# Mutations in a minibinder modelled against a Roseivirga DUF4142 protein

The target was a DUF4142 domain-containing protein from an unclassified Roseivirga, and the sequence used may cover only one domain. The site comprised a lysine- and arginine-rich helical stretch and a nearby loop. All structures and binding outcomes here were computational estimates, and none was measured.

Target sequence: MTLVQAQSNKEAEADSVVFFYASLKMRGGLNVVSPIDSVSLPKKGIKQELFKLNASNRLRFVKFAQKELGDPTLSAKINNRTNILEANGDLRQLKSDLDKFLSQNKGNVYNLLNFIFTKPGGEKALKKETRYE

Starting 63-residue binder: NEIKLLFDMAIDQAKGMNIEDQKIQAKATAEEMMPQAPEEEKDLVKELTKKLYKFVKDEEDKQ

The predicted pose of the binder on its target:
């Protein structure tokens, strides 16, 4: 995955909406995915913002998956080459990619529908997360 | 340990990037991981950050 559609060459100062989901590929071909979510990020420096979003949510998603699957050793089973965030500026494309992934891995994917990302603009994202707490 | 895992993943992902993106990703990783680490693991984050930055520098020197 790359930061393709979210990267604007026009130096616009406005935000760009990016759609994304998290995934973990475990040894043995088993996968864990989150719902698709979105975030508004400044177009200037958007690569850094996407890398920050990825880094800030990787640990949270791994720990959430450990709790939901009842496996506190799950992190030792994760393939290091897994991309945790898949991101795209085009929601239809991302949905298509995710649907294809789910179809190709039916029976080998856990879908963690209640995971909520921490995002820039934090109060709105945190309110969604605390709904489940 | 999940912190070590995340830094190992960052290095593996960097292998597919150009040097400029590697630098951006390394900075973002270090800045986000330090506040997430419990106090007893902050030295580990510092050490893993050095390893990640060294990886990027080594890649740049191969040009």
């Amino acid at each position: 995955m790359t930061l393709v559609q979210a990267q604007s060459n026009k130096e616009a100062e406005a935000d760009s909406v990016v759609f994304f989901y998290a995934s973990l590929k475990m040894r043995g071909g088993l996968n864990v995915v989150s719902p698709i979510d979105s975030v508004s990020l400044p177009k200037k420096g958007i690569k850094q913002e996407l890398f920050k979003l990825n880094a800030s949510n990787r640990l949270r998603f791994v720990k959430f998956a450990q709790k939901e699957l009842g496996d506190p050793t799950l992190s030792a089973k994760i393939n290091n080459r897994t991309n945790i965030l898949e991101a795209n500026g085009d929601l239809r494309q991302l949905k298509s990619d995710l649907d294809k992934f789910l179809s190709q891995n039916k029976g080998n994917v856990y879908n963690l529908l209640n995971f909520i990302f921490t995002k820039p603009g934090g109060e709105k994202a945190l309110k969604k997360e605390t709904r489940y707490e | 340990n999940e912190i070590k895992l995340l830094f190992d993943m960052a290095i593996d992902q960097a292998k597919g990037m150009n040097i400029e993106d590697q630098k951006i990703q390394a900075k973002a990783t270090a800045e986000e991981m330090m506040p997430q680490a419990p106090e007893e693991e902050k030295d580990l984050v510092k050490e893993l950050t050095k390893k990640l930055y060294k990886f990027v520098k080594d890649e740049e020197d191969k040009q």

In the starting model, the binder's first helix lay against target R58, L59 and the loop around R81, while its second ran along target K47, F51, K52 and S56. Each variant was built from, and compared with, the best design so far. Mutations always refer to the binder.

## 1. D8K/E32D

D8K/E32D ranked far lower than the starting design. Binder D8 had only grazed target N80, whereas E32 had packed against target K52, A55 and S56. The variant could not be placed with confidence. Aspartate's shorter reach and a new positive charge near a basic site were both possible causes.

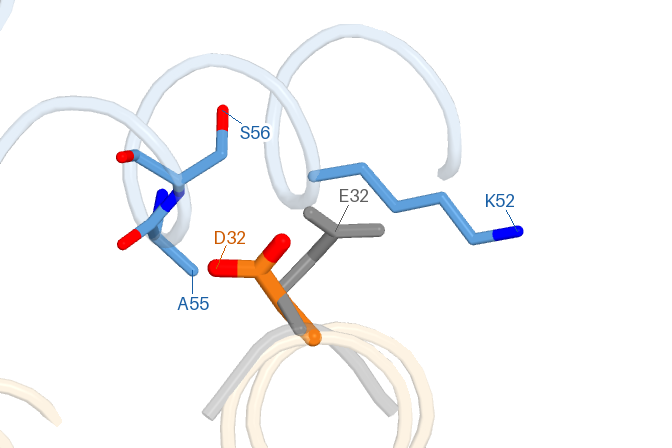
E32D overlaid on the earlier pose near target K52, A55 and S56, with the old side chain gray, the new one orange and target residues blue. Throughout, dashed lines are the polar contacts of just the one model drawn; the text counts only contacts that most of the models share.

## 2. D8N/I24M

The predicted effect of D8N/I24M was positive. In the second helix, M24 kept isoleucine's contacts with target Q48 and F51 and also reached K47, while binder D21 gained packing on F51. N8 made no lasting contact, so the longer, flexible methionine was the likelier contributor, though it was not tested alone. Both mutations were carried forward.

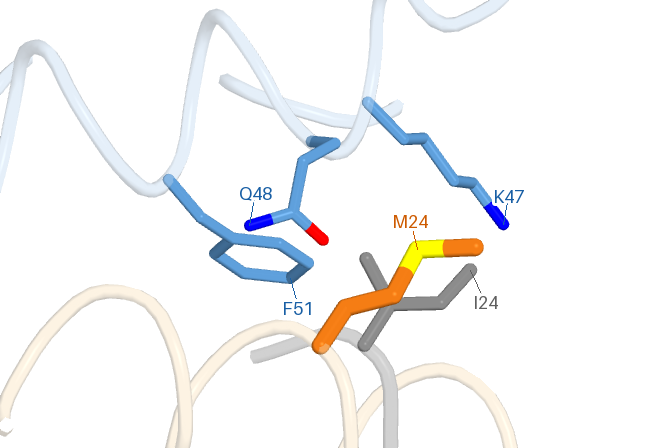
I24M beside target K47, Q48 and F51.

## 3. D12Q/A28Q

D12Q/A28Q was predicted to destabilize the complex greatly, and no reliable pose emerged. Binder D12 had lain at the edge of target N80 and R81, and A28 directly against target F51 and K52. Glutamine may have been too large for the space alanine occupied.

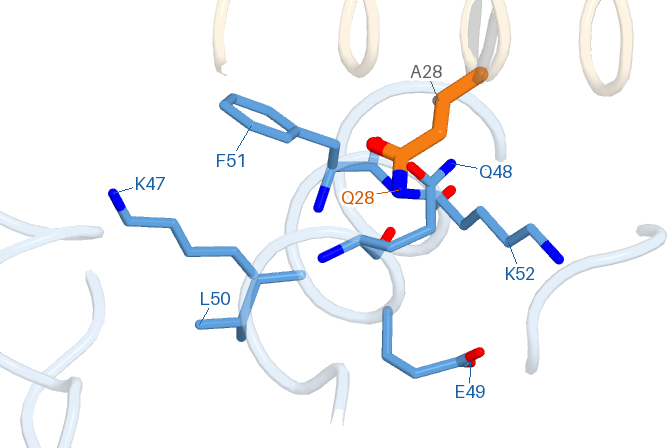
A28Q overlaid on the earlier pose near target Q48, F51 and K52.

## 4. A28I/Q36Y

For A28I/Q36Y, the predicted effect was strongly negative. Binder Q36 had hydrogen-bonded to the backbone of target S56 and packed on L59. Bulky replacements at both second-helix positions could have held the helix away from the target, but the pose was too uncertain to tell.

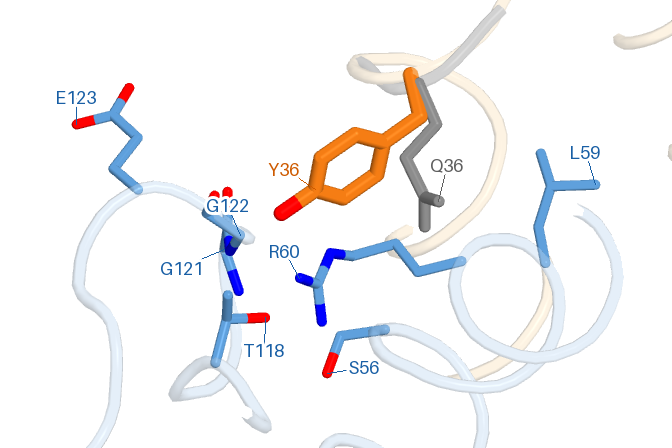
Q36Y overlaid on the earlier pose near target S56, L59 and R60.

## 5. E2K/L6I/M24W

E2K/L6I/M24W ranked much lower, with no dependable binding geometry. Binder E2 had hydrogen-bonded to target Q66, L6 had packed on target R58 and L59, and M24 had lain across target K47, Q48 and F51. The charge reversal, altered branching and large ring could not be assessed separately.

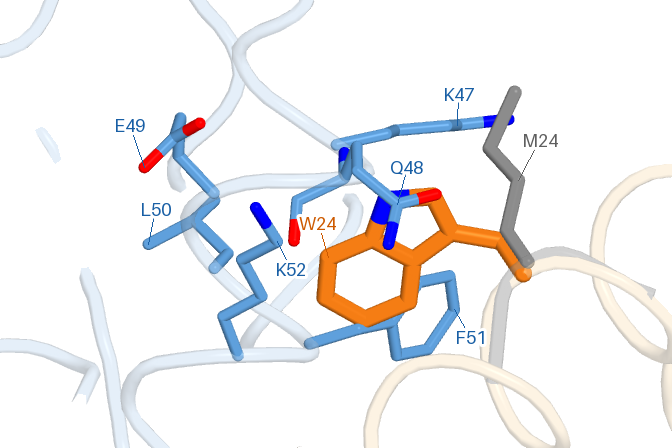
M24W overlaid on the earlier pose near target K47, Q48 and F51.

## 6. E2Q/E32S

E2Q/E32S had a large negative predicted effect. Q2 retained the hydrogen bond to target Q66, but the short S32 touched only A55, losing K52 and S56. Binder M33 also left target L59. Reduced packing and the removal of negative charge opposite a basic surface may both have mattered.

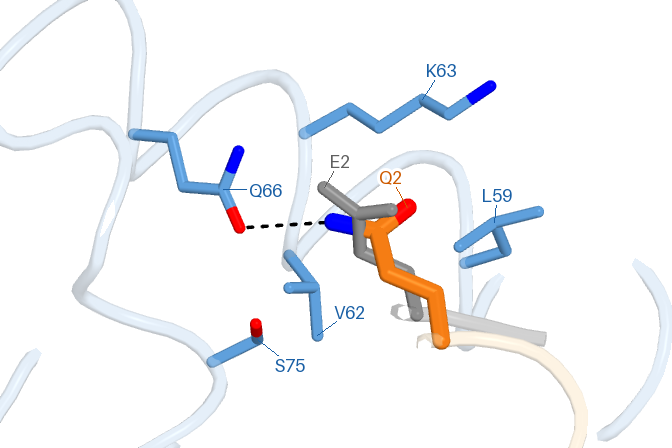
E2Q near target L59, K63 and Q66.

## 7. M24I/Q36E

M24I/Q36E was predicted to destabilize the complex substantially. Restoring isoleucine gave up target K47, and E36 kept neither the bond to the target S56 backbone nor the packing on L59. Unlike glutamine, glutamate cannot donate a side-chain hydrogen bond, which may explain why its charge did not compensate.

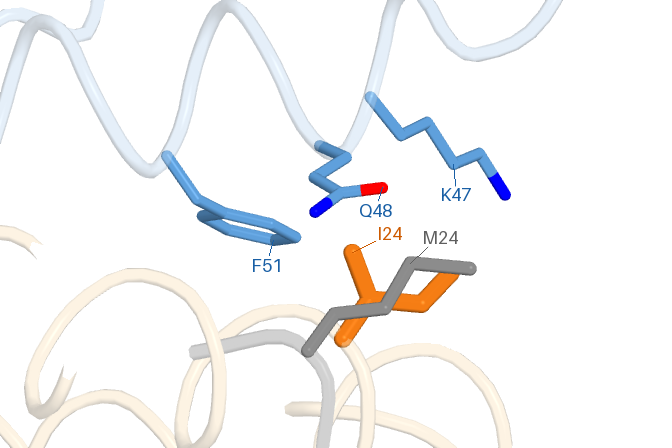
M24I beside target K47, Q48 and F51.

## 8. L5M/A28H

L5M/A28H ranked far lower. H28 still packed on target F51 and K52 and added a hydrogen bond to Q48. In the first helix, however, M5 only brushed target S75 and I78, where leucine had packed, and binder E2 lost target L59. Accommodating the ring may have loosened the fit elsewhere, although L5M could itself have been responsible.

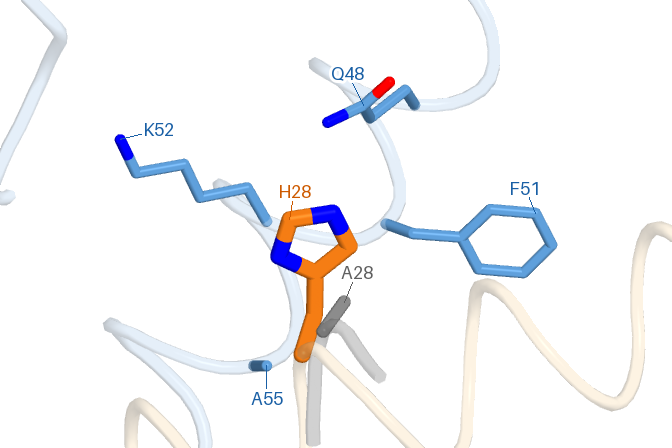
A28H among target Q48, F51, K52 and A55.

## 9. L5R/L6V/A28T

The predicted effect of L5R/L6V/A28T was strongly negative, and the complex could not be modelled reliably. Arginine replaced a leucine packed on target S75 and I78, valine shortened the side chain facing target R58 and L59, and threonine added bulk beside target F51. Valine and threonine, both beta-branched, also tend to suit helices poorly.

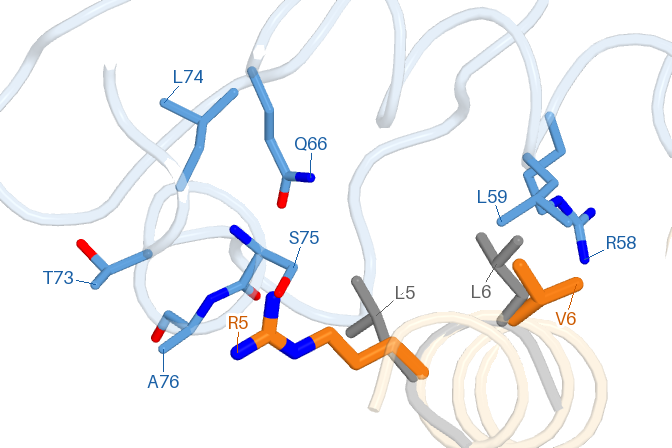
L5R and L6V overlaid on the earlier pose near target R58, L59 and S75.

## 10. M17Q/D21A

M17Q/D21A was predicted to destabilize the complex severely. Binder M17, in the loop between helices, and D21 had both packed on target F51, and D21 had formed a salt bridge with target K47. No convincing pose remained, plausibly because the mutations removed both nonpolar packing and a charge pair.

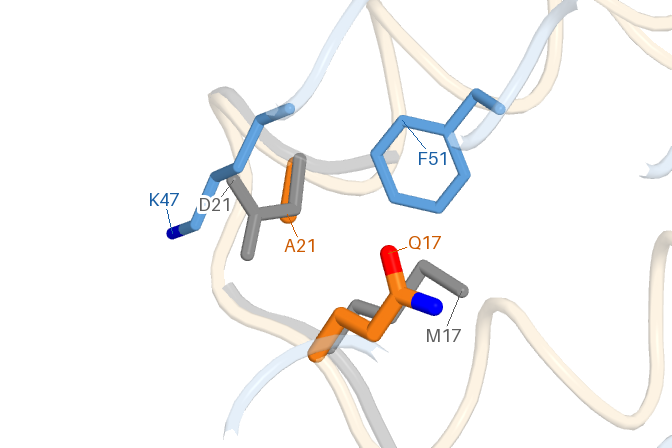
D21A and M17Q overlaid on the earlier pose near target K47 and F51.

## 11. E2M/L6I/A28G

E2M/L6I/A28G ranked much lower and lacked a trustworthy pose. Methionine could not reproduce E2's hydrogen bond to target Q66, and isoleucine reshaped the side chain facing target R58 and L59. Glycine removed the methyl group that met target F51 and K52, and may also have weakened the helix.

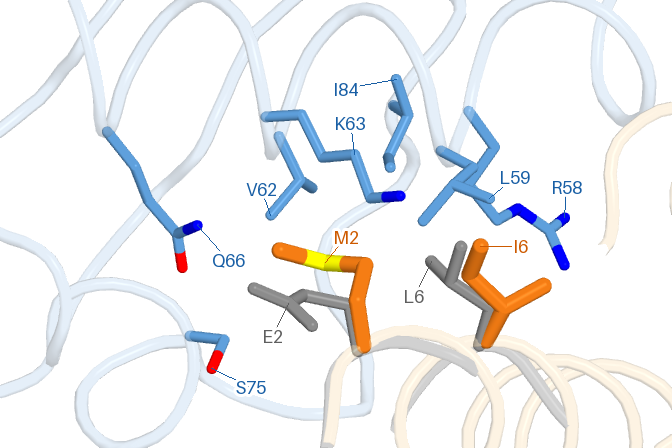
E2M and L6I overlaid on the earlier pose near target R58, L59 and Q66.

## 12. I3L/E32S

I3L/E32S had a negative predicted effect. Binder residue 3 only skimmed target L59 in either form. S32 packed on target A55 and hydrogen-bonded to S56 but did not reach K52. This pointed to the loss of glutamate's length or charge as the more probable cause.

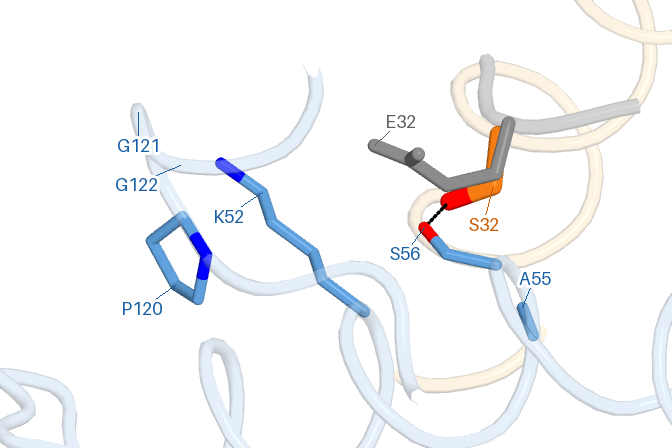
E32S near target K52, A55 and S56.

## 13. M17W/Q25W

M17W/Q25W ranked about level with the best design so far and was not kept. Both tryptophans packed on target F51, as their predecessors had, and W25 extended to N54 and R58. Binder M9 gained target I78, while E2 lost L59. This region apparently had room for large rings, without a net predicted benefit.

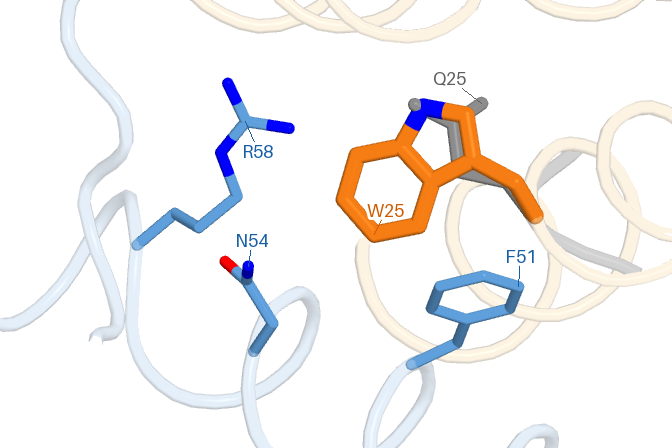
Q25W beside target F51, N54 and R58.

## 14. Q13L/Q36G

Q13L/Q36G was predicted to destabilize the complex greatly, leaving its geometry unresolved. Binder Q13 had hydrogen-bonded to target R58 and the T82 backbone, linking the target's helix and loop. Neither leucine there nor glycine at binder position 36 could supply side-chain hydrogen bonds, a plausible reason for the decline.

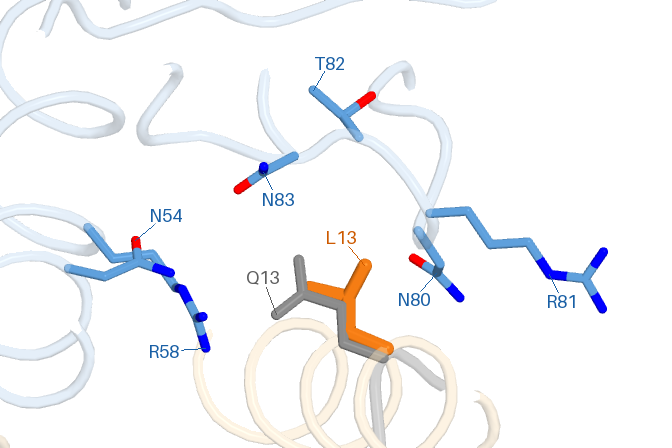
Q13L overlaid on the earlier pose near target N54, R58 and T82.

## 15. Q22K/E32D

Q22K/E32D ranked lower. Binder residue 22 had no persistent target contact before or after, and D32 retained only target A55. New hydrogen bonds from binder Q13 to target N54 and binder T29 to target R58 did not rescue the variant. Because aspartate preserved the charge, the result suggested that length mattered at position 32.

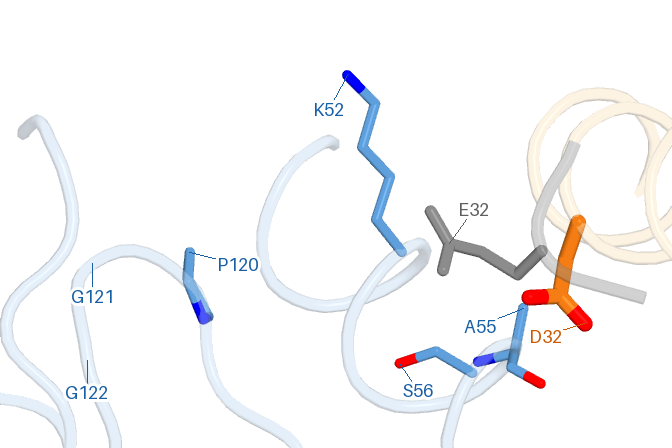
E32D near target K52, A55 and S56.

## 16. E32A/M33N

For E32A/M33N, the predicted effect was negative. A32 kept target A55 and S56 but lost K52, and the polar N33 gave up methionine's packing on target L59. Binder E2 gained a salt bridge with target K63, which apparently did not offset these second-helix losses.

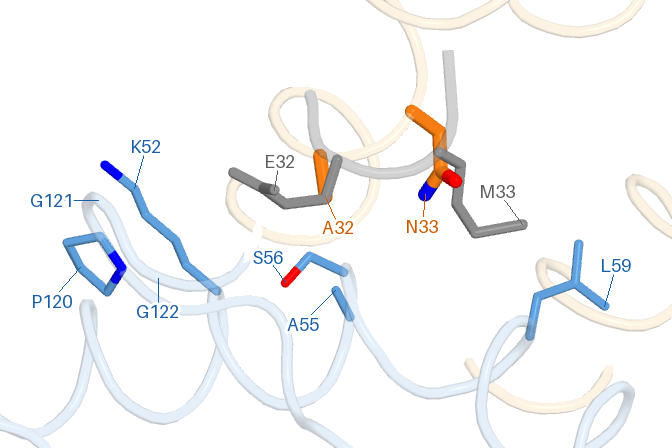
E32A and M33N near target K52, A55, S56 and L59.

## 17. L6Q/Q25N/P35K

L6Q/Q25N/P35K was predicted to stabilize the complex, and all three mutations were kept. The pose shifted: Q6 left target L59, stayed against R58 and hydrogen-bonded to the A55 backbone. N25 remained on target F51 and gained a hydrogen bond to R58, while binder E2 exchanged target Q66 for a salt bridge with K63. K35 made no stable contact, although removing proline may have favored the helix. The contributions could not be separated.

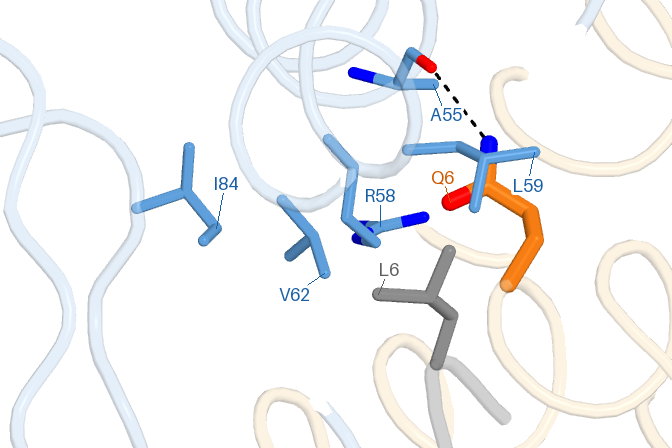
L6Q near target A55, R58 and L59.

## 18. L5Q/Q6R

L5Q/Q6R ranked higher, and both mutations were carried forward. With another shift in pose, Q5 traded packing on target L59 and S75 for a hydrogen bond to K63. R6 gave up target A55 and R58 and packed on L59, presumably through its aliphatic stem. Binder M9 gained target L59, M17 gained T82 and E32 regained K52, so the predicted benefit may have come from resettling the whole interface.

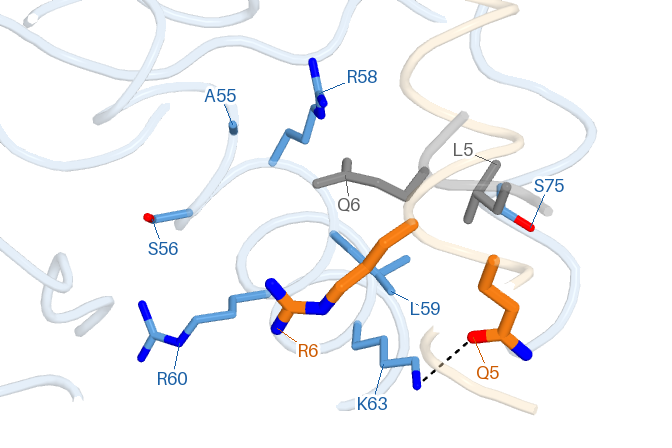
Q6R and L5Q near target R58, L59 and K63.

## 19. R6M/M24I

R6M/M24I was predicted to destabilize the complex. M6 packed more broadly than arginine, on target R58, L59 and V62, but the pose moved, binder M9 lost L59 and V62, and Q5 lost its bond to target K63. I24 also gave up target K47 and the backbone hydrogen bond with Q48. Methionine at position 6 may simply have displaced M9, though either mutation could have accounted for the result.

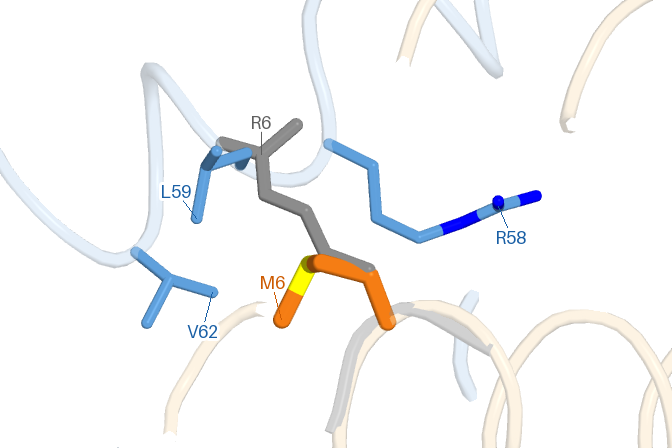
R6M near target R58, L59 and V62, with the old binder overlaid on the new pose.

## Final design and what the predictions favored

Variant 18 was the best overall. It carried L5Q/L6R/D8N/I24M/Q25N/P35K, ranked far higher than the starting design and had a confidently predicted interface.

Final binder: NEIKQRFNMAIDQAKGMNIEDQKMNAKATAEEMMKQAPEEEKDLVKELTKKLYKFVKDEEDKQ

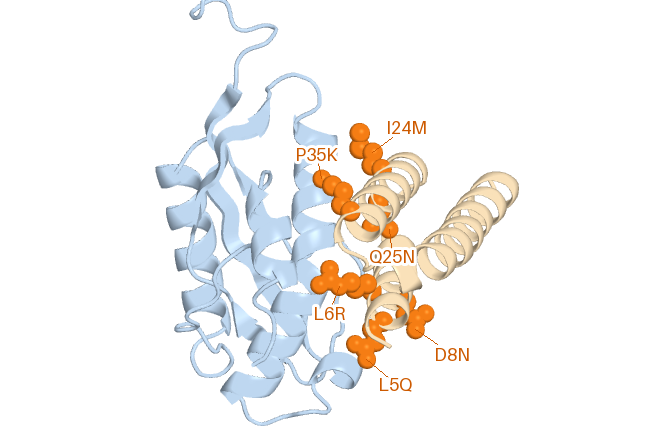
The final complex, with the target pale blue, the binder pale orange and side chains that differ from the start as orange spheres.

Every variant combined mutations, so preferences at single positions remained inferences. Around target F51, the predictions favored flexible nonpolar packing from binder M17 and M24, with a small alanine at position 28. Acidic binder residues suited the flanking lysines: D21 paired with target K47 and E31 with K52, while position 32 appeared to need glutamate's reach.

Elsewhere, the models favored neutral hydrogen-bonding side chains, with binder Q13, N25 and T29 engaging target R58, Q13 also holding the target loop at T82, and Q36 meeting target S56. In the first helix, M9 covered target L59 and V62, supported by polar Q5 at target K63 and the long R6 side chain on L59.

The predictions argued against shortening binder residue 32, replacing A28 or Q36, returning to isoleucine at position 24, or removing the polar groups of Q13 and D21. Extra bulk and added local contacts did not reliably improve predicted binding, particularly when contacts were lost elsewhere.